The target, UDP-N-acetylglucosamine 2-epimerase from a hydrothermal vent metagenome (possibly one domain of it): MLGPVRQEVLSGYSNKSKFDKLNTKLKYFEDTQIVDDDYVQAATFSNTCRSKGVQGSHIDFLICAVAFRLKSEIFTTDNDFSYYEKHIPIQLFKM

The starting antibody Fv: VH: QVQLVESGGGLVKPGGSLRLSCVSSGFEFKLYYMSWVRQAPGGGLEWVANIRSYPSNTYYVDSVKGRFTSSRDNTKNSLFLQLNSLRAEDTGIYYCTREQITEYNWGQGTLVTVSS VL: DVVLTQSPLSLPVILGQPASISCRSSQSLVNKYGNTYLNWFQQRPGQSPRRLIYKASERASGVPERFSGSGSGTDFTLEISRVEAEDVGIYYCMQTTGDKYTFGQGTKVEIK

Co-folded model of the target and the binder:
Amino acid sequence: MLGPVRQEVLSGYSNKSKFDKLNTKLKYFEDTQIVDDDYVQAATFSNTCRSKGVQGSHIDFLICAVAFRLKSEIFTTDNDFSYYEKHIPIQLFKM
Amino acid sequence: QVQLVESGGGLVKPGGSLRLSCVSSGFEFKLYYMSWVRQAPGGGLEWVANIRSYPSNTYYVDSVKGRFTSSRDNTKNSLFLQLNSLRAEDTGIYYCTREQITEYNWGQGTLVTVSS
Amino acid sequence: DVVLTQSPLSLPVILGQPASISCRSSQSLVNKYGNTYLNWFQQRPGQSPRRLIYKASERASGVPERFSGSGSGTDFTLEISRVEAEDVGIYYCMQTTGDKYTFGQGTKVEIK
Repeated sequence: MLGPVRQEVLSGYSNKSKFDKLNTKLKYFEDTQIVDDDYVQAATFSNTCRSKGVQGSHIDFLICAVAFRLKSEIFTTDNDFSYYEKHIPIQLFKM
Repeated sequence: QVQLVESGGGLVKPGGSLRLSCVSSGFEFKLYYMSWVRQAPGGGLEWVANIRSYPSNTYYVDSVKGRFTSSRDNTKNSLFLQLNSLRAEDTGIYYCTREQITEYNWGQGTLVTVSS
Repeated sequence: DVVLTQSPLSLPVILGQPASISCRSSQSLVNKYGNTYLNWFQQRPGQSPRRLIYKASERASGVPERFSGSGSGTDFTLEISRVEAEDVGIYYCMQTTGDKYTFGQGTKVEIK
């Protein structure tokens, strides 16, 4: 995600806790190339989870799609990802 | 339970064509990348193709580029491999496979024989 | 292109003894996030292959503890601590780095 787009997304948040959480998620993409297929895969993941009663943010499912393509585990303290894992092919890092 | 069942193999002359199919069940096919792997007489395994979920980006081993085309129909849980301009060295058992971090699933394979 | 070279290609073994198979890659199999995309497969006579090891050292579900993988970068090893009769077959290393995959040549393991 490019810096100007990141600034625009963050400037829409006045709650400091939600701002920090979103900013942390956006840092995942600073060193990661996102390809066009990731956006389509993320939409498919979002639709799959929603059909099972699980909602998540667009950025959450983009993280899932990139991790899926890279065959990487997702390290996160965000409990929402445990709900996604039940319905889409992601793997959470287990300590 | 994940199942992958290949079909469409057979005997064909050099220069001929075949269309292989792989029907899947036990998982949400549309979420997964799929692969084709072949096994030559004598045991060697060779990766043939990768196809992504939706939309389908497809990657091939150099020896089959321009001759083989992989595709999928997510509404039918089906993976396809069109084999054109077949050569004797294409003879082997063709497997479809599903890759995930902790699992790698194989079908039973379908035999392709290219002989005069 | 990534080339995987296995050694030995034929490995006669003695029941109850250790066995070791080497796989060397022409390129590093570690991405910038530290993930290693080296897999080991076993193919018993008359069966489809099954994965034993992923990420160089992680055992797949249901794989006995006598199988272990190790290595880094370009040099990888599959070890069987105590060979059993059911371990007869052909073993392959496979890299799944990037969009194109490759296998090693295979190592045929048979009981002496």

Numbering runs sequentially along each chain. Antibody residues carry VH or VL, and residues without a chain label belong to the target. All structures and outcomes here come from computation, not from measurement.

The site spans a helical surface and neighbouring loops. The first two VH loops face the helical part, which includes acidic Asp37, polar Gln41, basic Arg69 and hydrophobic Phe45 and Phe68. The third VH loop and VL gather around Leu70, Lys71 and Ser72, and VL also reaches Asp31 and Thr32.

## Mutant 1: VH I101L, VL Y37H

With VH I101L and VL Y37H, the modelled interface improves over the starting design. VH Leu101, in CDR-H3, still rests against Lys71 and Gln91 but gives up isoleucine's contact with Ser72. VL His37, in CDR-L1, keeps tyrosine's hydrogen bond to the Leu70 backbone and its contact with Lys71, though it no longer packs against Leu70. These small losses do not explain the gain. The mutant becomes the running best.

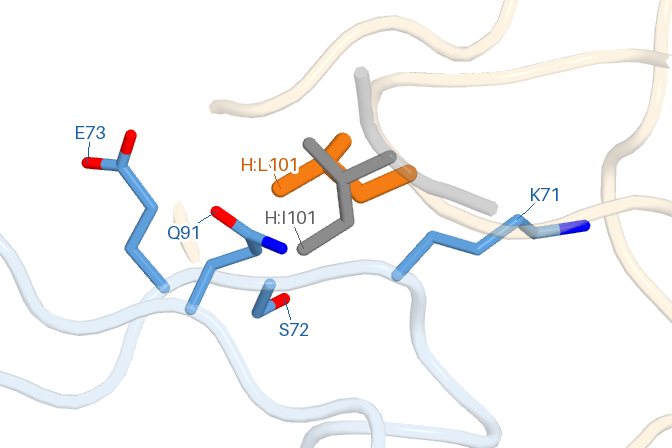
VH I101L beside Lys71, Ser72, Glu73 and Gln91, with the old side chain gray, the new one orange and target residues blue. Dashes in these pictures mark polar contacts in a single prediction; the text counts only contacts that most of the models share.

## Mutant 2: VH Y54S, VH N57S

Predicted binding is improved by VH Y54S and N57S, both in CDR-H2. VH Tyr54 lies against Asp37 and Val40, whereas serine hydrogen-bonds to Asp37 through backbone and side chain. VH Ser57 also bonds to Asp37, which the asparagine only touches in the running best. Small hydroxyl donors probably fit well around this carboxylate, outweighing lost hydrogen bonds from VH Tyr33, VL Lys32 and VL Tyr33. Both serines are carried forward.

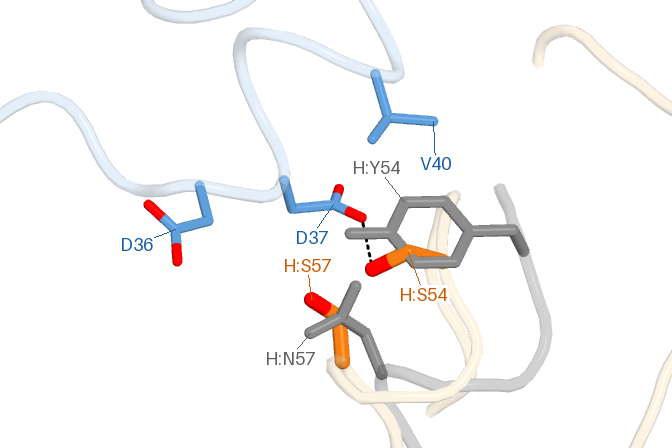
VH Y54S and N57S with Asp36, Asp37 and Val40.

## Mutant 3: VH S53T, VH S57T

VH S53T and S57T each add a methyl group, and the modelled interface deteriorates. VH Thr53 keeps serine's hydrogen bond to Gln41, but neither threonine bonds to Asp37, and neighbouring VH Ser54 loses its side-chain bond to it too. Since the hydroxyls remain, branching may be preventing them from lining up with the carboxylate. The running best stands.

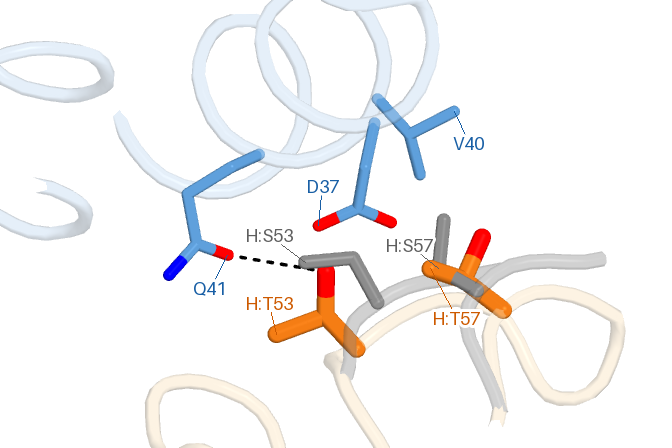
VH S53T and S57T with Asp37, Val40 and Gln41.

## Mutant 4: VH K30S, VL K32Y, VL H37Q

Combining VH K30S with VL K32Y and H37Q reduces predicted binding. In CDR-H1, the short VH Ser30 hardly reaches Thr44, against which lysine rests. VL Tyr32 turns a glancing contact with Gln33 into a hydrogen bond, and VL Gln37 reproduces histidine's contacts. The cost may lie at Thr44, or in a hydrogen bond that VH Ser53 loses to Asp37. None of these mutations is kept.

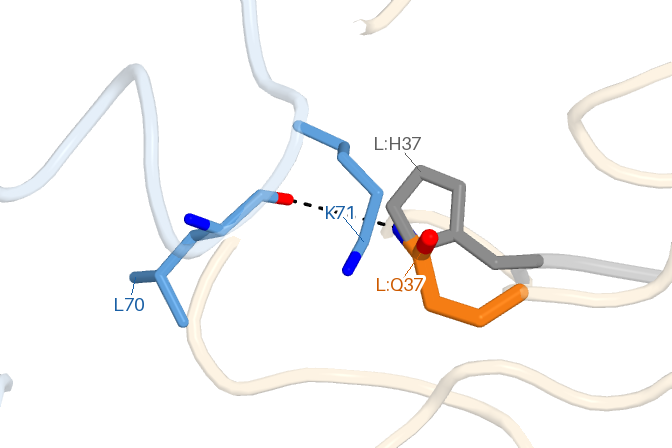
VL H37Q with Leu70 and Lys71.

## Mutant 5: VH S54K, VH S57K

The modelled interface deteriorates sharply with VH S54K and S57K. Lysines might seem natural partners for Asp37, but neither forms a salt bridge. VH Lys54 only grazes Val40, VH Lys57 lies against Asp37, and the serines' hydrogen bonds disappear. The lysines are probably too long to place their charges beside so close a carboxylate. The serines stay.

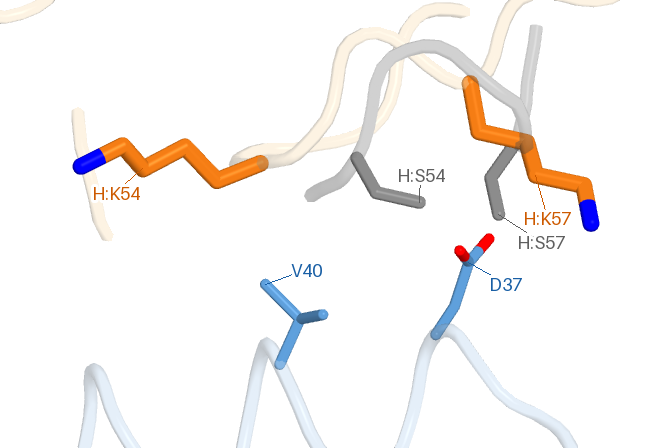
VH S54K and S57K with Asp37 and Val40.

## Mutant 6: VH E99D, VL Y33L, VL A56V

When VH E99D joins VL Y33L and A56V, predicted binding is improved. VH Asp99 preserves the CDR-H3 salt bridge to Lys71 on a shorter side chain. VL Leu33 keeps tyrosine's packing against Thr32 and Leu70 and adds Ser72. VL position 56, in CDR-L2, has no consistent target contact before or after.

Nearby, VL Asn31 gains a hydrogen bond to the Leu70 backbone and VL Lys32 gains one to Gln33, while VL Tyr101 loses its bond to Lys71. CDR-L1 may be better seated, although no single mutation can be credited. This is the new running best.

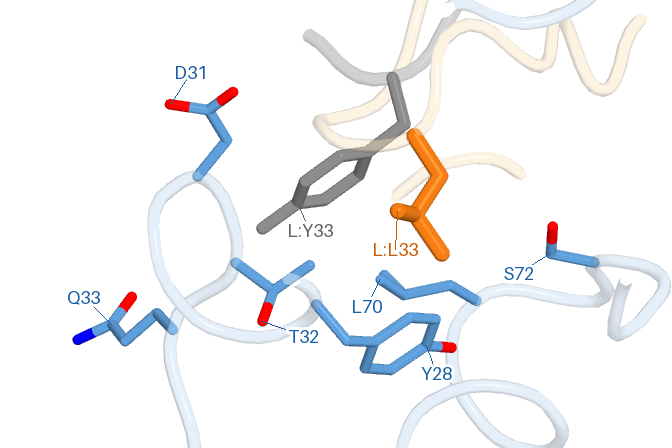
VL Y33L with Tyr28, Asp31, Thr32, Gln33, Leu70 and Ser72.

## Mutant 7: VH D99Q, VL K32H

VH D99Q with VL K32H greatly reduces predicted binding. Neutral VH Gln99 cannot make the salt bridge to Lys71, and VL His32 drops lysine's hydrogen bond to Gln33. Neither keeps a steady hold on the target, and the antibody shifts position. The salt bridge plausibly acts as an anchor, though either mutation could contribute. Both are discarded.

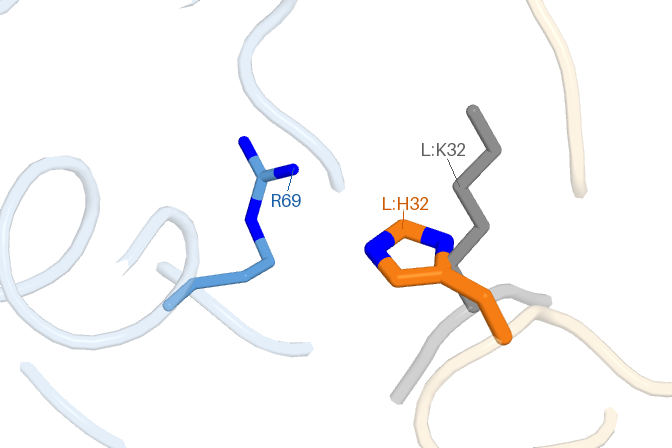
VL K32H with Arg69, the old binder laid onto the new pose.

## Mutant 8: VH Y33R, VL K32R

With VH Y33R and VL K32R, the modelled interface deteriorates severely. In the running best, VH Tyr33 of CDR-H1 lies against Phe68 and Arg69, and VL Lys32 bonds to Gln33. The mutant cannot be placed reliably, so its contacts are unknown. One possible cause is the exchange of an aromatic ring for a positive charge near Arg69, which already has VH Arg52 close by. The running best is retained.

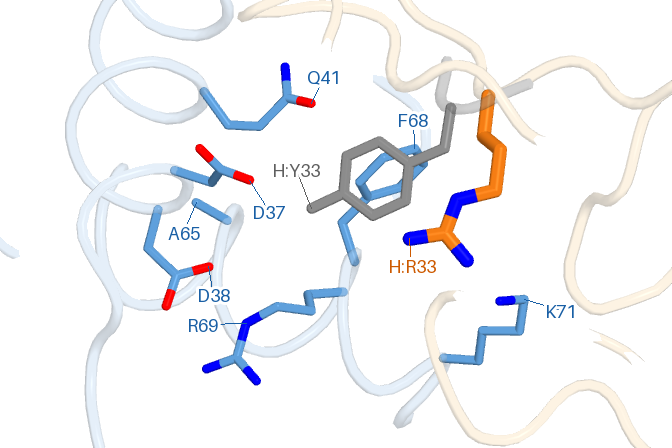
VH Y33R with Asp37, Asp38, Gln41, Ala65, Phe68, Arg69 and Lys71.

## Mutant 9: VH L31I, VH S54Y, VL N35L

Predicted binding is much reduced by VH L31I, VH S54Y and VL N35L. VH Ile31 keeps leucine's contacts with Gln41, Phe45 and Pro89 but loses Thr48. The restored VH Tyr54 touches Val40, and both it and VH Ser53 lack hydrogen bonds to Asp37. VL Leu35 still meets Ser72 but has no amide to bond with it. Lost polar contacts are a likely cause, and the mutant is set aside.

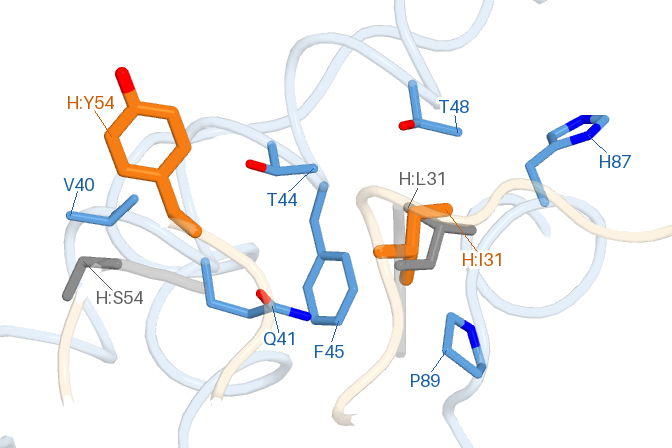
VH L31I and S54Y with Val40, Gln41, Thr44, Phe45, Thr48, His87 and Pro89.

## Mutant 10: VH S54D, VL T96V

After VH S54D and VL T96V, the modelled interface deteriorates greatly. No dependable arrangement of the complex emerges, so only the old contacts offer clues. VH Asp54 replaces a hydrogen-bond donor to Asp37 with a charge that probably repels it. VL Thr96, in CDR-L3, bonds to Lys71 through its backbone, which valine could in principle also do. Neither mutation goes forward.

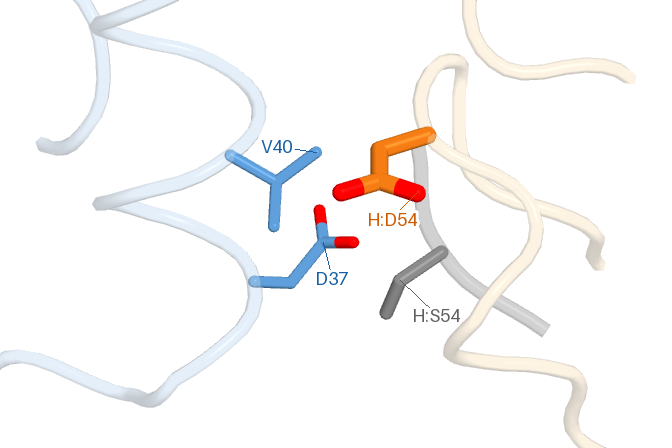
VH S54D with Asp37 and Val40, the mutant laid onto the earlier design's pose.

## Mutant 11: VH Y33L, VH R52K

VH Y33L and R52K leave predicted binding strongly reduced. The antibody's placement is again too uncertain to give new contacts. Leucine may fail to cover Phe68 and Arg69 as the flat tyrosine ring does. Lysine keeps the charge of VH Arg52 but lacks its guanidinium group, which may matter for lying against Arg69. The running best is unchanged.

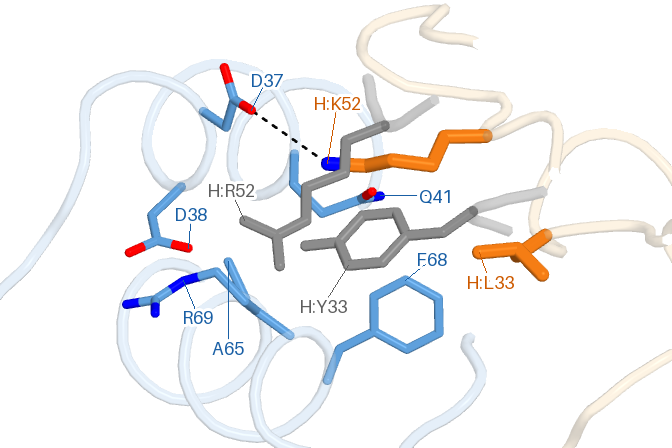
VH Y33L and R52K with Asp37, Asp38, Gln41, Ala65, Phe68 and Arg69.

## Mutant 12: VH S53Y, VH L101R, VL T96W

VH S53Y, VH L101R and VL T96W all add bulk, and the modelled interface deteriorates markedly. VH Tyr53 touches Val40 but forfeits serine's hydrogen bonds to Asp37 and Gln41. VH Arg101 keeps Gln91 and loses Lys71. VL Trp96 spreads over Arg69, Leu70 and Lys71, without threonine's backbone bond to Lys71. The added packing apparently cannot repay the lost hydrogen bonds, and the mutant is dropped.

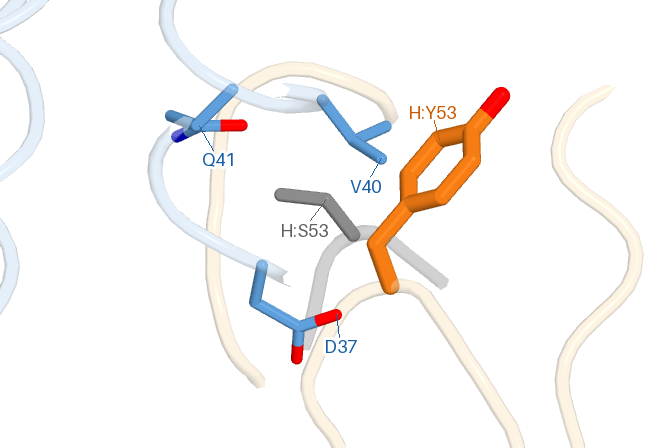
VH S53Y with Asp37, Val40 and Gln41.

## Mutant 13: VH K30S, VH Y32I, VH S54L

A large reduction in predicted binding follows VH K30S, Y32I and S54L. VH Ser30 only brushes Thr44, while VH Ile32 retains tyrosine's contacts with Phe68 and Pro89. VH Leu54 keeps the backbone bond to Asp37 but replaces the hydroxyl's bond with packing against Asp36, Asp37 and Val40. Covering carboxylates with a nonpolar group is probably costly, and the weaker Thr44 contact may add to that. Nothing is carried forward.

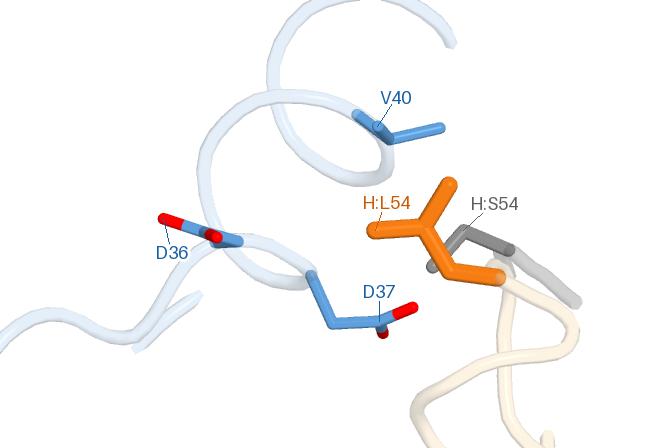
VH S54L with Asp36, Asp37 and Val40.

## Mutant 14: VH Y33W, VH S54N

The modelled interface deteriorates substantially with VH Y33W and S54N. VH Trp33 keeps tyrosine's packing and adds a hydrogen bond to Gln41, and VH Asn54 still bonds to Asp37 through its side chain. VH Arg52 trades packing against Arg69 for a salt bridge with Asp37. However, VH positions 53 and 54 lose their backbone bonds to Asp37, and VH Tyr32 leaves Phe68. These losses may reflect poorer loop seating, but the contacts only partly explain so large a fall. The running best holds.

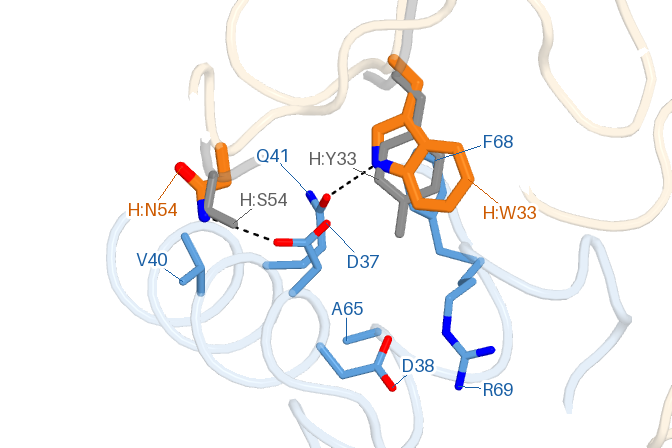
VH Y33W and S54N with Asp37, Asp38, Val40, Gln41, Ala65, Phe68 and Arg69.

## Mutant 15: VH Y32H, VH S57D

With VH Y32H and S57D, predicted binding is reduced. The smaller ring of VH His32 keeps Pro89 but no longer reaches Phe68. VH Asp57 loses serine's hydrogen bond to Asp37 and puts a like charge beside it. Either change could account for the result, and neither is kept.

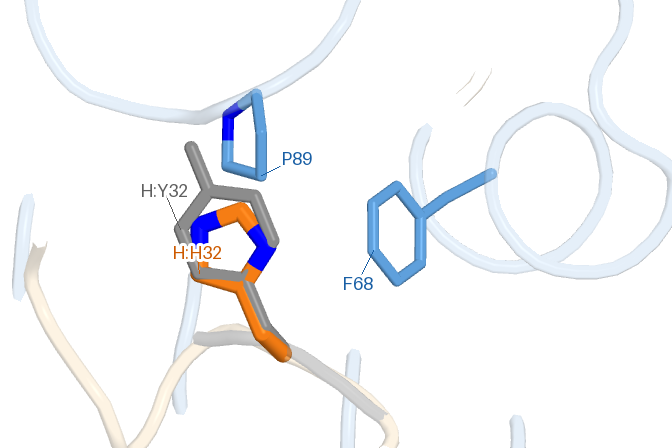
VH Y32H with Phe68 and Pro89.

## The resulting design

Mutant 6 is the overall best, with a confidently modelled interface and predicted binding greatly improved over the start. It carries VH Y54S, N57S, E99D and I101L, and VL Y33L, Y37H and A56V.

Its sequence: VH: QVQLVESGGGLVKPGGSLRLSCVSSGFEFKLYYMSWVRQAPGGGLEWVANIRSSPSSTYYVDSVKGRFTSSRDNTKNSLFLQLNSLRAEDTGIYYCTRDQLTEYNWGQGTLVTVSS VL: DVVLTQSPLSLPVILGQPASISCRSSQSLVNKLGNTHLNWFQQRPGQSPRRLIYKVSERASGVPERFSGSGSGTDFTLEISRVEAEDVGIYYCMQTTGDKYTFGQGTKVEIK

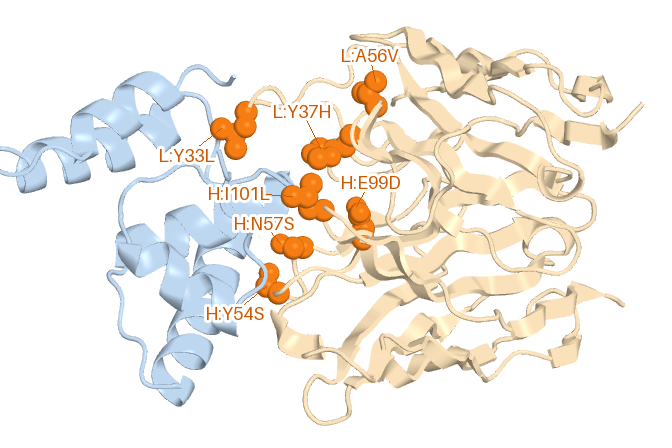
The whole final complex, with the target pale blue, the binder pale orange and side chains that differ from the start as orange spheres.

Every mutant combines mutations, so preferences at single positions are inferences. The predictions most consistently favor small, unbranched hydrogen-bond donors around Asp37 and Gln41, namely serines at VH 53, 54 and 57. They also favor an acid at VH 99 to pair with Lys71, and leucine at VH 31 with tyrosines at VH 32 and 33 to cover Phe45, Phe68 and Pro89. Along Leu70 to Ser72, the favored design combines packing from VL Leu33 and VH Leu101 with hydrogen bonds from VL Asn31, VL Asn35, VL His37 and the backbone of VL Thr96.

The predictions argue against bulk, branching or either charge at the CDR-H2 serines, against neutralizing VH 99, and against replacing VH Tyr33. At this site, they tend to favor keeping the close hydrogen bonds over adding contacts with larger side chains.